# A nanobody against mitochondrial glutaredoxin-2

The binder covers a surface of mitochondrial glutaredoxin-2 where helices flank strands and a short loop, mixing hydrophobic side chains with charged ones. It is a nanobody, and it reaches this surface mainly through its CDR2 and CDR3 loops. All structures and changes in binding described here come from computation, with no measurement behind them.

Target sequence: MASPKAVEVKNLISSDKVVIFSKTYCPYCKLAKEIFDKLKENYTAIELDLRDDGEEIQGILGEITGAKTVPRVFVKGNCLGGGSDVKTLYEKGELKTLVDA

Starting nanobody: QVQLVESGGGSVQAGGSLRLSCAASGRTFSERLMAWFRQAPGKERENVAVIFAIGGAPYYAESVKGRFTISRDNAKNTVYLQMNSLKPEDTAVYYCAATKNEYAPFRSESNYAYWGQGTQVTVSS

Co-folded model of the target and the binder:
Amino acid sequence: MASPKAVEVKNLISSDKVVIFSKTYCPYCKLAKEIFDKLKENYTAIELDLRDDGEEIQGILGEITGAKTVPRVFVKGNCLGGGSDVKTLYEKGELKTLVDA
Amino acid sequence: QVQLVESGGGSVQAGGSLRLSCAASGRTFSERLMAWFRQAPGKERENVAVIFAIGGAPYYAESVKGRFTISRDNAKNTVYLQMNSLKPEDTAVYYCAATKNEYAPFRSESNYAYWGQGTQVTVSS
Repeated sequence: MASPKAVEVKNLISSDKVVIFSKTYCPYCKLAKEIFDKLKENYTAIELDLRDDGEEIQGILGEITGAKTVPRVFVKGNCLGGGSDVKTLYEKGELKTLVDA
Repeated sequence: QVQLVESGGGSVQAGGSLRLSCAASGRTFSERLMAWFRQAPGKERENVAVIFAIGGAPYYAESVKGRFTISRDNAKNTVYLQMNSLKPEDTAVYYCAATKNEYAPFRSESNYAYWGQGTQVTVSS
């Protein structure tokens, strides 16, 4: 049985078409947001450094995705990875397709 | 542990079709991302198609969109890759792969914990 916090994190993942787990000071988090801005796509950013439970959420992201670094980027509930993964998908022209599919 | 066994590879003329199968062991097959990767001679292994555990449309590399279809049969613990309109550039060893986690990032091969041994596909012109 998943913990209440794990359930909460999975609900956050599914809460918008694009969800970015982020920290306000992180350069790669800013990059990921700018990429979605360039695509004119709305996103929900969850700023872990502004939440009392941020470290617990980050730990659960590590458990369910295999890495707990920020950004952790989700499109339609599917993990794209971090900022470099989003950048690569964007540069290959594949990111818009994933968002629209 | 998870074991993956590919089958269905072979030789075909350009324009032809092949269907690859990947039989998986393990209780949590339905909860894993499953993918096909391929490696042509002298090239890096590349992601070809991904079928997600949590739903949504499968991912396809741009080079195979419209020609390849990935599907899964959870009752048989099997993933398929239907390859139509094959081209010589599709010649490669094709690998079935699975993630450890249902929320693992799908694109990079480093996120796939389990791999088959590969099956050769050769497309002659």

Residues are numbered sequentially along each chain, without an antibody numbering scheme. Each candidate is made from the reference, the best design so far, and compared with it.

## CDR3 and the target's helices

The first candidate has arginine in place of the binder's Tyr103, whose ring lies against the target's Lys10, Ile13 and Ile64. It ranks far lower, and no reliable complex is predicted. Arginine probably suits this patch poorly, bringing a positive charge beside a lysine and removing the flat ring that covers the isoleucines.

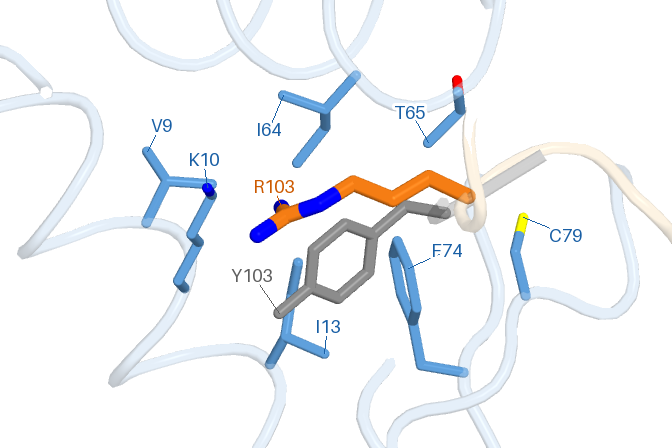
Arginine (orange) in place of Tyr103 (gray), overlaid on the reference pose near the target's Lys10, Ile13 and Ile64 (blue). Here and below, any dashes link polar atoms that lie close in one sampled model; the text follows the consensus of the predictions, so the two can differ.

Next comes leucine in place of the binder's Arg107, which touches the target's Leu89 and sits near its positively charged Lys92. This candidate ranks far higher and becomes the reference. Leucine keeps the Leu89 contact and adds the target's Thr88, so the gain likely combines relief from charge repulsion with a better hydrophobic fit.

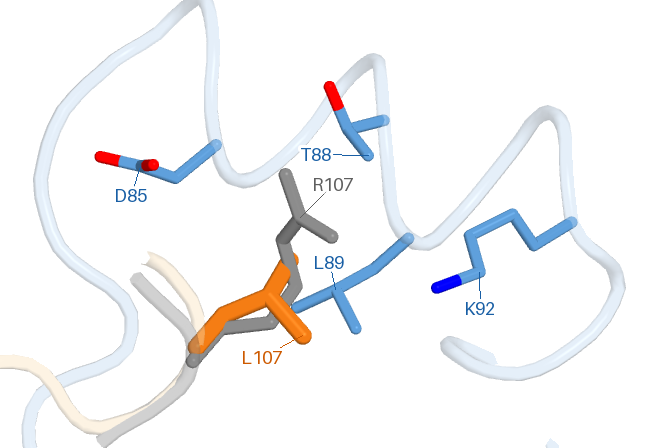
Leucine in place of Arg107, beside the target's Thr88, Leu89 and Lys92.

Two binder replacements now come together: tryptophan in place of Tyr103 and histidine in place of Phe106. The tyrosine covers the isoleucine patch, while the phenylalanine meets the target's Leu80, Leu89 and Leu98 and hydrogen-bonds backbone to backbone with its Cys79. The pair ranks far lower, with no dependable pose. Tryptophan may be too bulky, or histidine too polar among leucines; their effects cannot be separated.

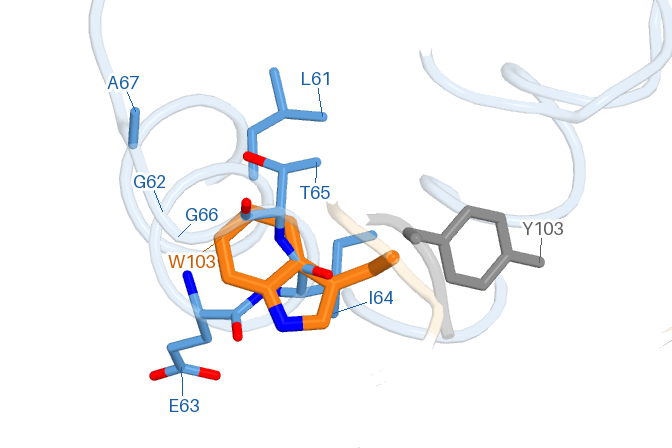
Tryptophan in place of Tyr103, overlaid on the reference pose near the target's Glu63, Ile64 and Thr65.

Glycine in place of the binder's Tyr103 removes the side chain that rests on the target's Lys10, Ile13 and Ile64. The result ranks far lower. Gly103 forms a backbone hydrogen bond with Ile64, and the binder's Glu102 gains a salt bridge to Lys10, but its Phe106 and Leu107 each lose some contact. New polar bonds apparently cannot make up for the missing ring.

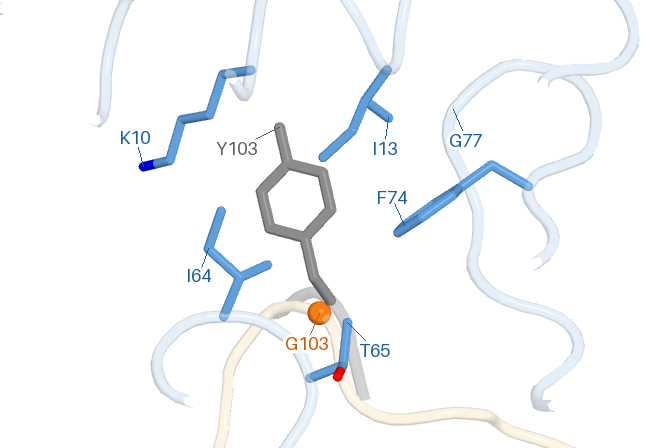
Glycine in place of Tyr103, facing the target's Lys10, Ile13 and Ile64.

## CDR2 and CDR3 across the target's strands

In CDR2, histidine goes in place of Phe52, which rests against the target's Asn78. This candidate ranks lower. Histidine keeps the contact and adds a hydrogen bond to Asn78, yet the binder's Tyr59 and Glu62 lose their hold on the target's Glu94. A more polar ring may seat this side of the nanobody less well.

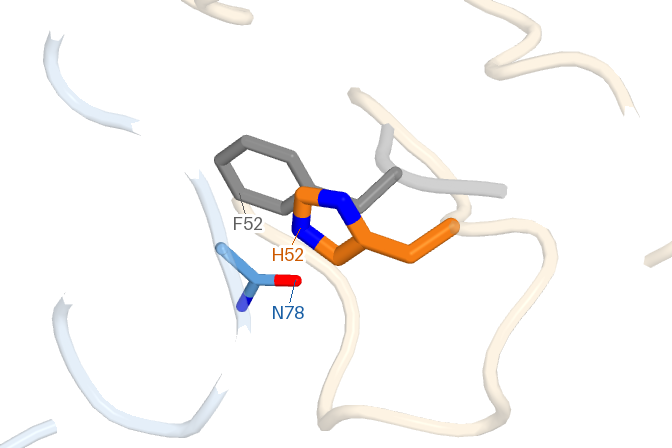
Histidine in place of Phe52, next to the target's Asn78.

The next candidate combines asparagine in place of the binder's Tyr59 with glutamate in place of its Pro105. The tyrosine hydrogen-bonds to the target's Glu94 and touches Leu98; the proline nestles against the target's Thr65, Cys79 and Gly81. Together they rank far lower, and the binder's placement becomes uncertain. Losing an aromatic ring or burying a charge could each explain this.

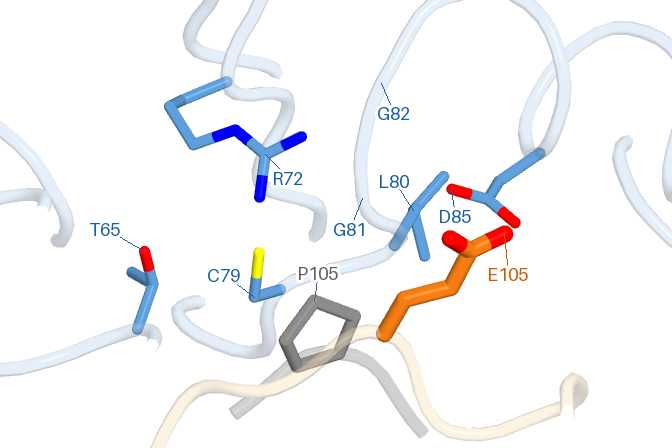
Glutamate in place of Pro105, overlaid on the reference pose among the target's Thr65, Cys79 and Gly81.

Another pair puts asparagine in place of the binder's Gly55, which grazes the target's Asn78, and threonine in place of Ala104, which brushes the target's Ile64, Thr65 and Cys79. It ranks higher, and both replacements enter the reference. Asn55 hydrogen-bonds to Asn78, while Thr104 remains in light contact. Elsewhere, the binder's Lys65 gains a hydrogen bond to the target's Thr97, and Phe106 loses its backbone bond to Cys79. The new bonds plausibly help, but neither replacement can be credited alone.

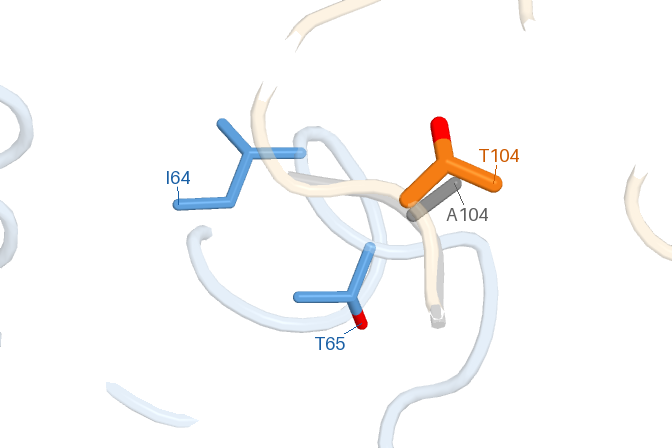
Threonine in place of Ala104, near the target's Ile64 and Thr65.

## The centre and margins of the interface

Aspartate in place of Ala113 alters a CDR3 position with no lasting contact to the target. The candidate ranks lower. Aspartate also stays clear of the target, so the contacts leave the drop unexplained.

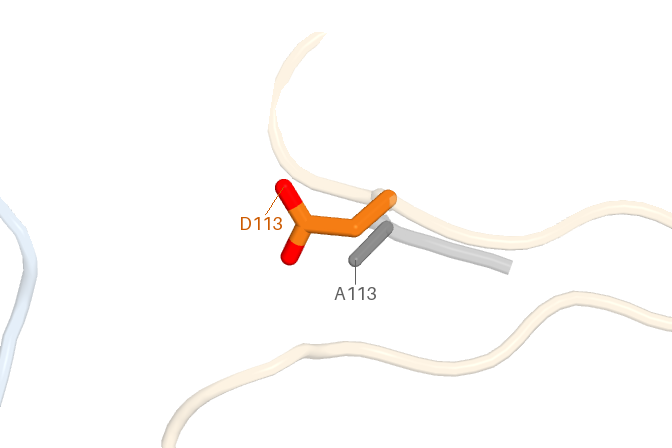
Aspartate in place of Ala113, with no target residue close enough to draw.

Valine in place of the binder's Tyr103 offers a small hydrophobic group where the ring meets the target's Lys10, Ile13 and Ile64. It ranks far lower and yields no trustworthy pose. Taken with the earlier replacements here, this suggests that the patch needs tyrosine's reach and shape as well as hydrophobicity.

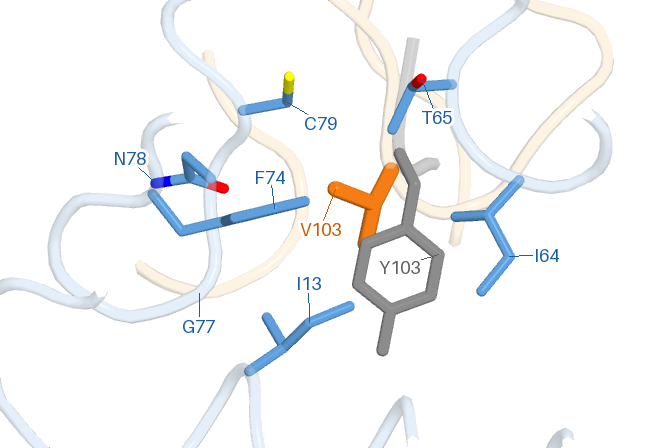
Valine in place of Tyr103, overlaid on the reference pose near the target's Ile13, Ile64 and Phe74.

Back in CDR2, isoleucine goes in place of Ala57, which has no regular partner on the target. Ranking higher, this candidate takes over as the reference. Isoleucine leans on the target's Lys76, and the binder's Asn55 gains a hydrogen bond to that residue's backbone. The longer side chain probably fills a gap, since lysine's hydrocarbon stem can serve as a nonpolar surface.

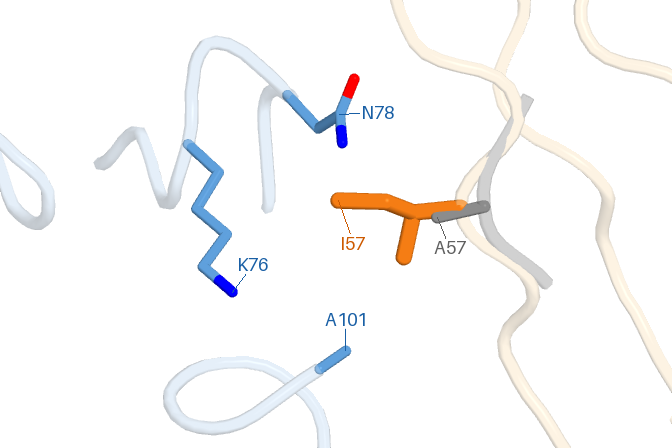
Isoleucine in place of Ala57, near the target's Lys76, Asn78 and Ala101.

In CDR1, asparagine in place of Leu33 changes a residue that makes no consistent contact with the target. The candidate ranks higher and is carried forward. Asn33 makes none either, but the binder's Asn101 gains a hydrogen bond to the backbone of the target's Ile64. Any benefit is presumably indirect, perhaps through the positioning of CDR3.

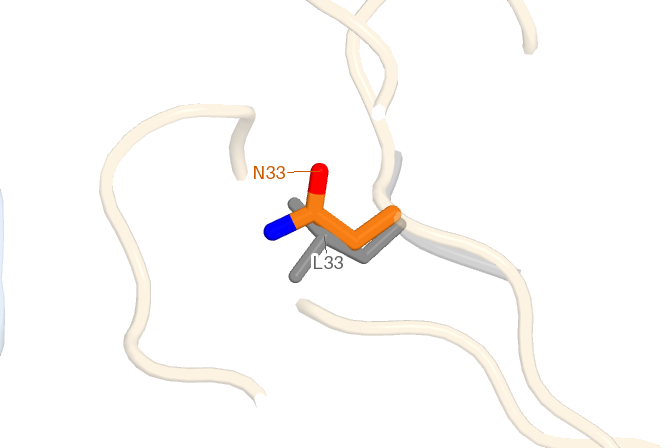
Asparagine in place of Leu33, with no target residue near enough to show.

Alanine in place of the binder's Pro105 trims the ring that fits against the target's Thr65, Cys79 and Gly81. The ranking is about the same, and the reference keeps proline. Alanine only skims these residues and Leu80, while the binder's Phe52 loses touch with the target's Leu98. A small, uncharged residue seems sufficient here.

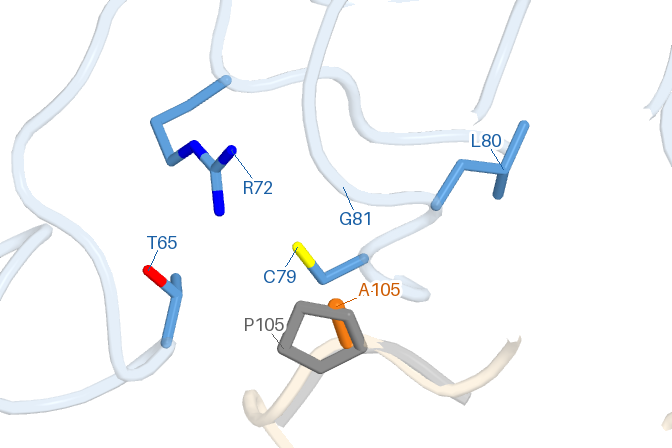
Alanine in place of Pro105, facing the target's Thr65, Cys79, Leu80 and Gly81.

## CDR2 around the target's Lys76, Asn78 and Leu98

Aspartate now goes in place of the binder's Phe52, which in this reference touches both Asn78 and Leu98 of the target. This candidate ranks far lower. Aspartate hydrogen-bonds to Asn78 but leaves Leu98. The binder's Asn55 and Tyr59 lose their hydrogen bonds to Asn78 and Glu94, and Ile57 parts from the target's Lys76. As with histidine, a polar group seems to unsettle the neighbours that phenylalanine supports.

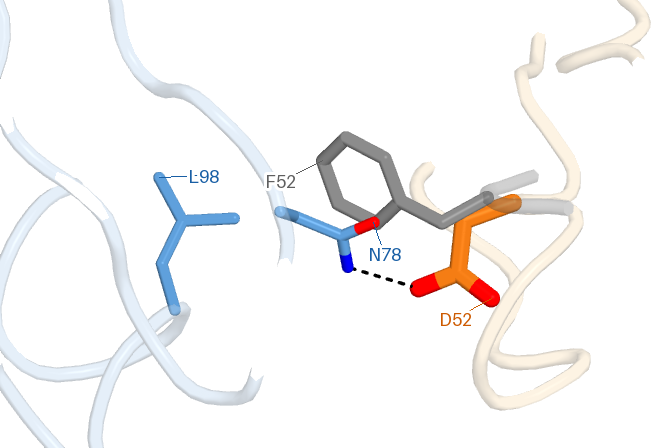
Aspartate in place of Phe52, beside the target's Asn78 and Leu98.

Glutamine in place of the binder's Asn55 lengthens a side chain that hydrogen-bonds to the target's Asn78 and to the backbone of its Lys76. It ranks roughly level, so asparagine stays. Glutamine keeps only the Lys76 bond, but the backbone of the binder's Ile54 picks up Asn78, which may compensate.

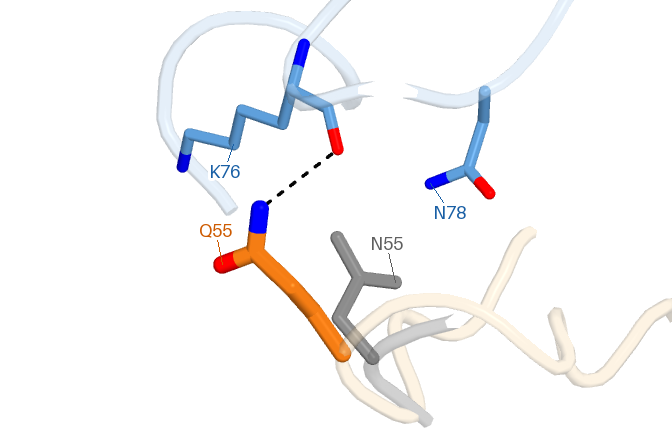
Glutamine in place of Asn55, near the target's Lys76 and Asn78.

Asparagine in place of the binder's Tyr59 now appears alone, at the position contacting the target's Glu94 and Leu98. The ranking is essentially unchanged, and tyrosine is retained. Asparagine still hydrogen-bonds to Glu94 and touches Leu98, while the binder's Glu62 loses both its backbone bond to Glu94 and their close approach of like charges. This points to glutamate at 105 as the likelier problem in the earlier pair, although the reference has since changed.

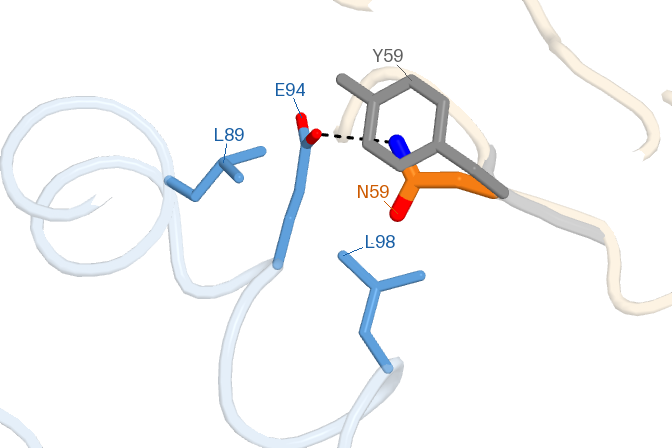
Asparagine in place of Tyr59, near the target's Leu89, Glu94 and Leu98.

Threonine in place of the binder's Phe52 comes with tryptophan in place of its Ile57. The old residues touch the target's Asn78 and Leu98, and Lys76 and Ala101, respectively. The combination ranks lower. Threonine retains only Asn78, tryptophan spans the target's Val75, Lys76 and Leu98, and the binder's Phe106 and Leu107 lose some contact. The drop fits a preference for phenylalanine at 52, but tryptophan could also contribute.

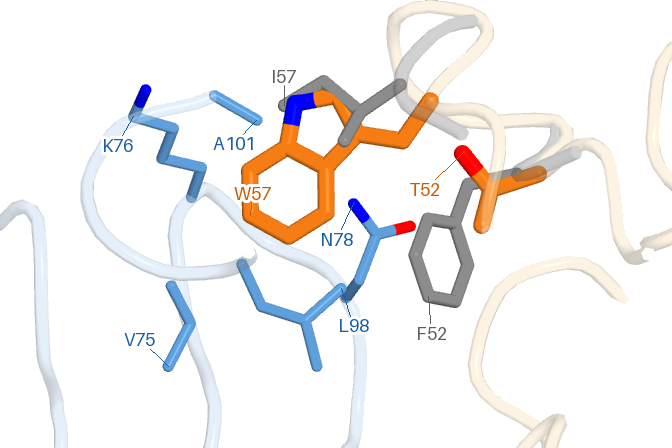
Tryptophan in place of Ile57 and threonine in place of Phe52, near the target's Lys76, Asn78 and Leu98.

Tyrosine in place of the binder's Ile54 enlarges a residue in glancing contact with the target's Gly77 and Asn78. It ranks about even, and the reference stands. The ring settles against Gly77, but contact at this edge apparently adds little.

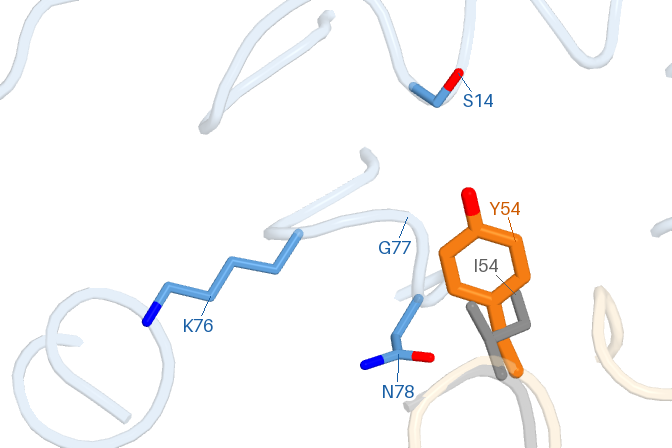
Tyrosine in place of Ile54, near the target's Lys76, Gly77 and Asn78.

## The whole interface

The best design carries Asn33, Asn55, Ile57, Thr104 and Leu107. It ranks far higher than the starting nanobody, and its interface is predicted with confidence.

Final nanobody: QVQLVESGGGSVQAGGSLRLSCAASGRTFSERNMAWFRQAPGKERENVAVIFAINGIPYYAESVKGRFTISRDNAKNTVYLQMNSLKPEDTAVYYCAATKNEYTPFLSESNYAYWGQGTQVTVSS

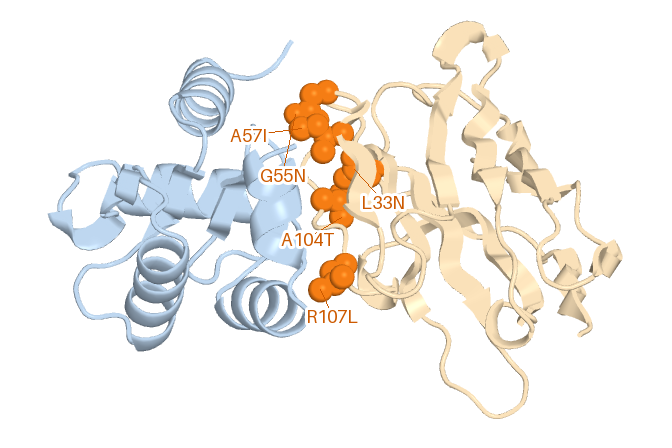
The final complex, with the target in pale blue, the binder in pale orange and the replaced side chains as orange spheres.

The predictions favor a hydrophobic centre with polar contacts around it. In CDR3, they favor tyrosine at 103 over the target's Lys10, Ile13 and Ile64, a compact uncharged residue at 105, and leucine at 107 against the target's Thr88 and Leu89. The binder's Phe106 covers a cluster of target leucines, though it is never replaced alone.

In CDR2, they favor phenylalanine at 52, isoleucine at 57 beside the target's Lys76, and a hydrogen-bond donor at 59 for its Glu94. Either amide serves at 55, and position 54 appears tolerant. Away from direct contact, asparagine at 33 is preferred to leucine, and alanine at 113 to aspartate.

The changes to avoid, by these predictions, are positive charge near the target's Lys92, polar residues at binder position 52, loss of Tyr103 and, probably, an acid at 105. On this surface, a new hydrogen bond is not expected to repay the loss of a well-fitted aromatic ring at 52 or 103.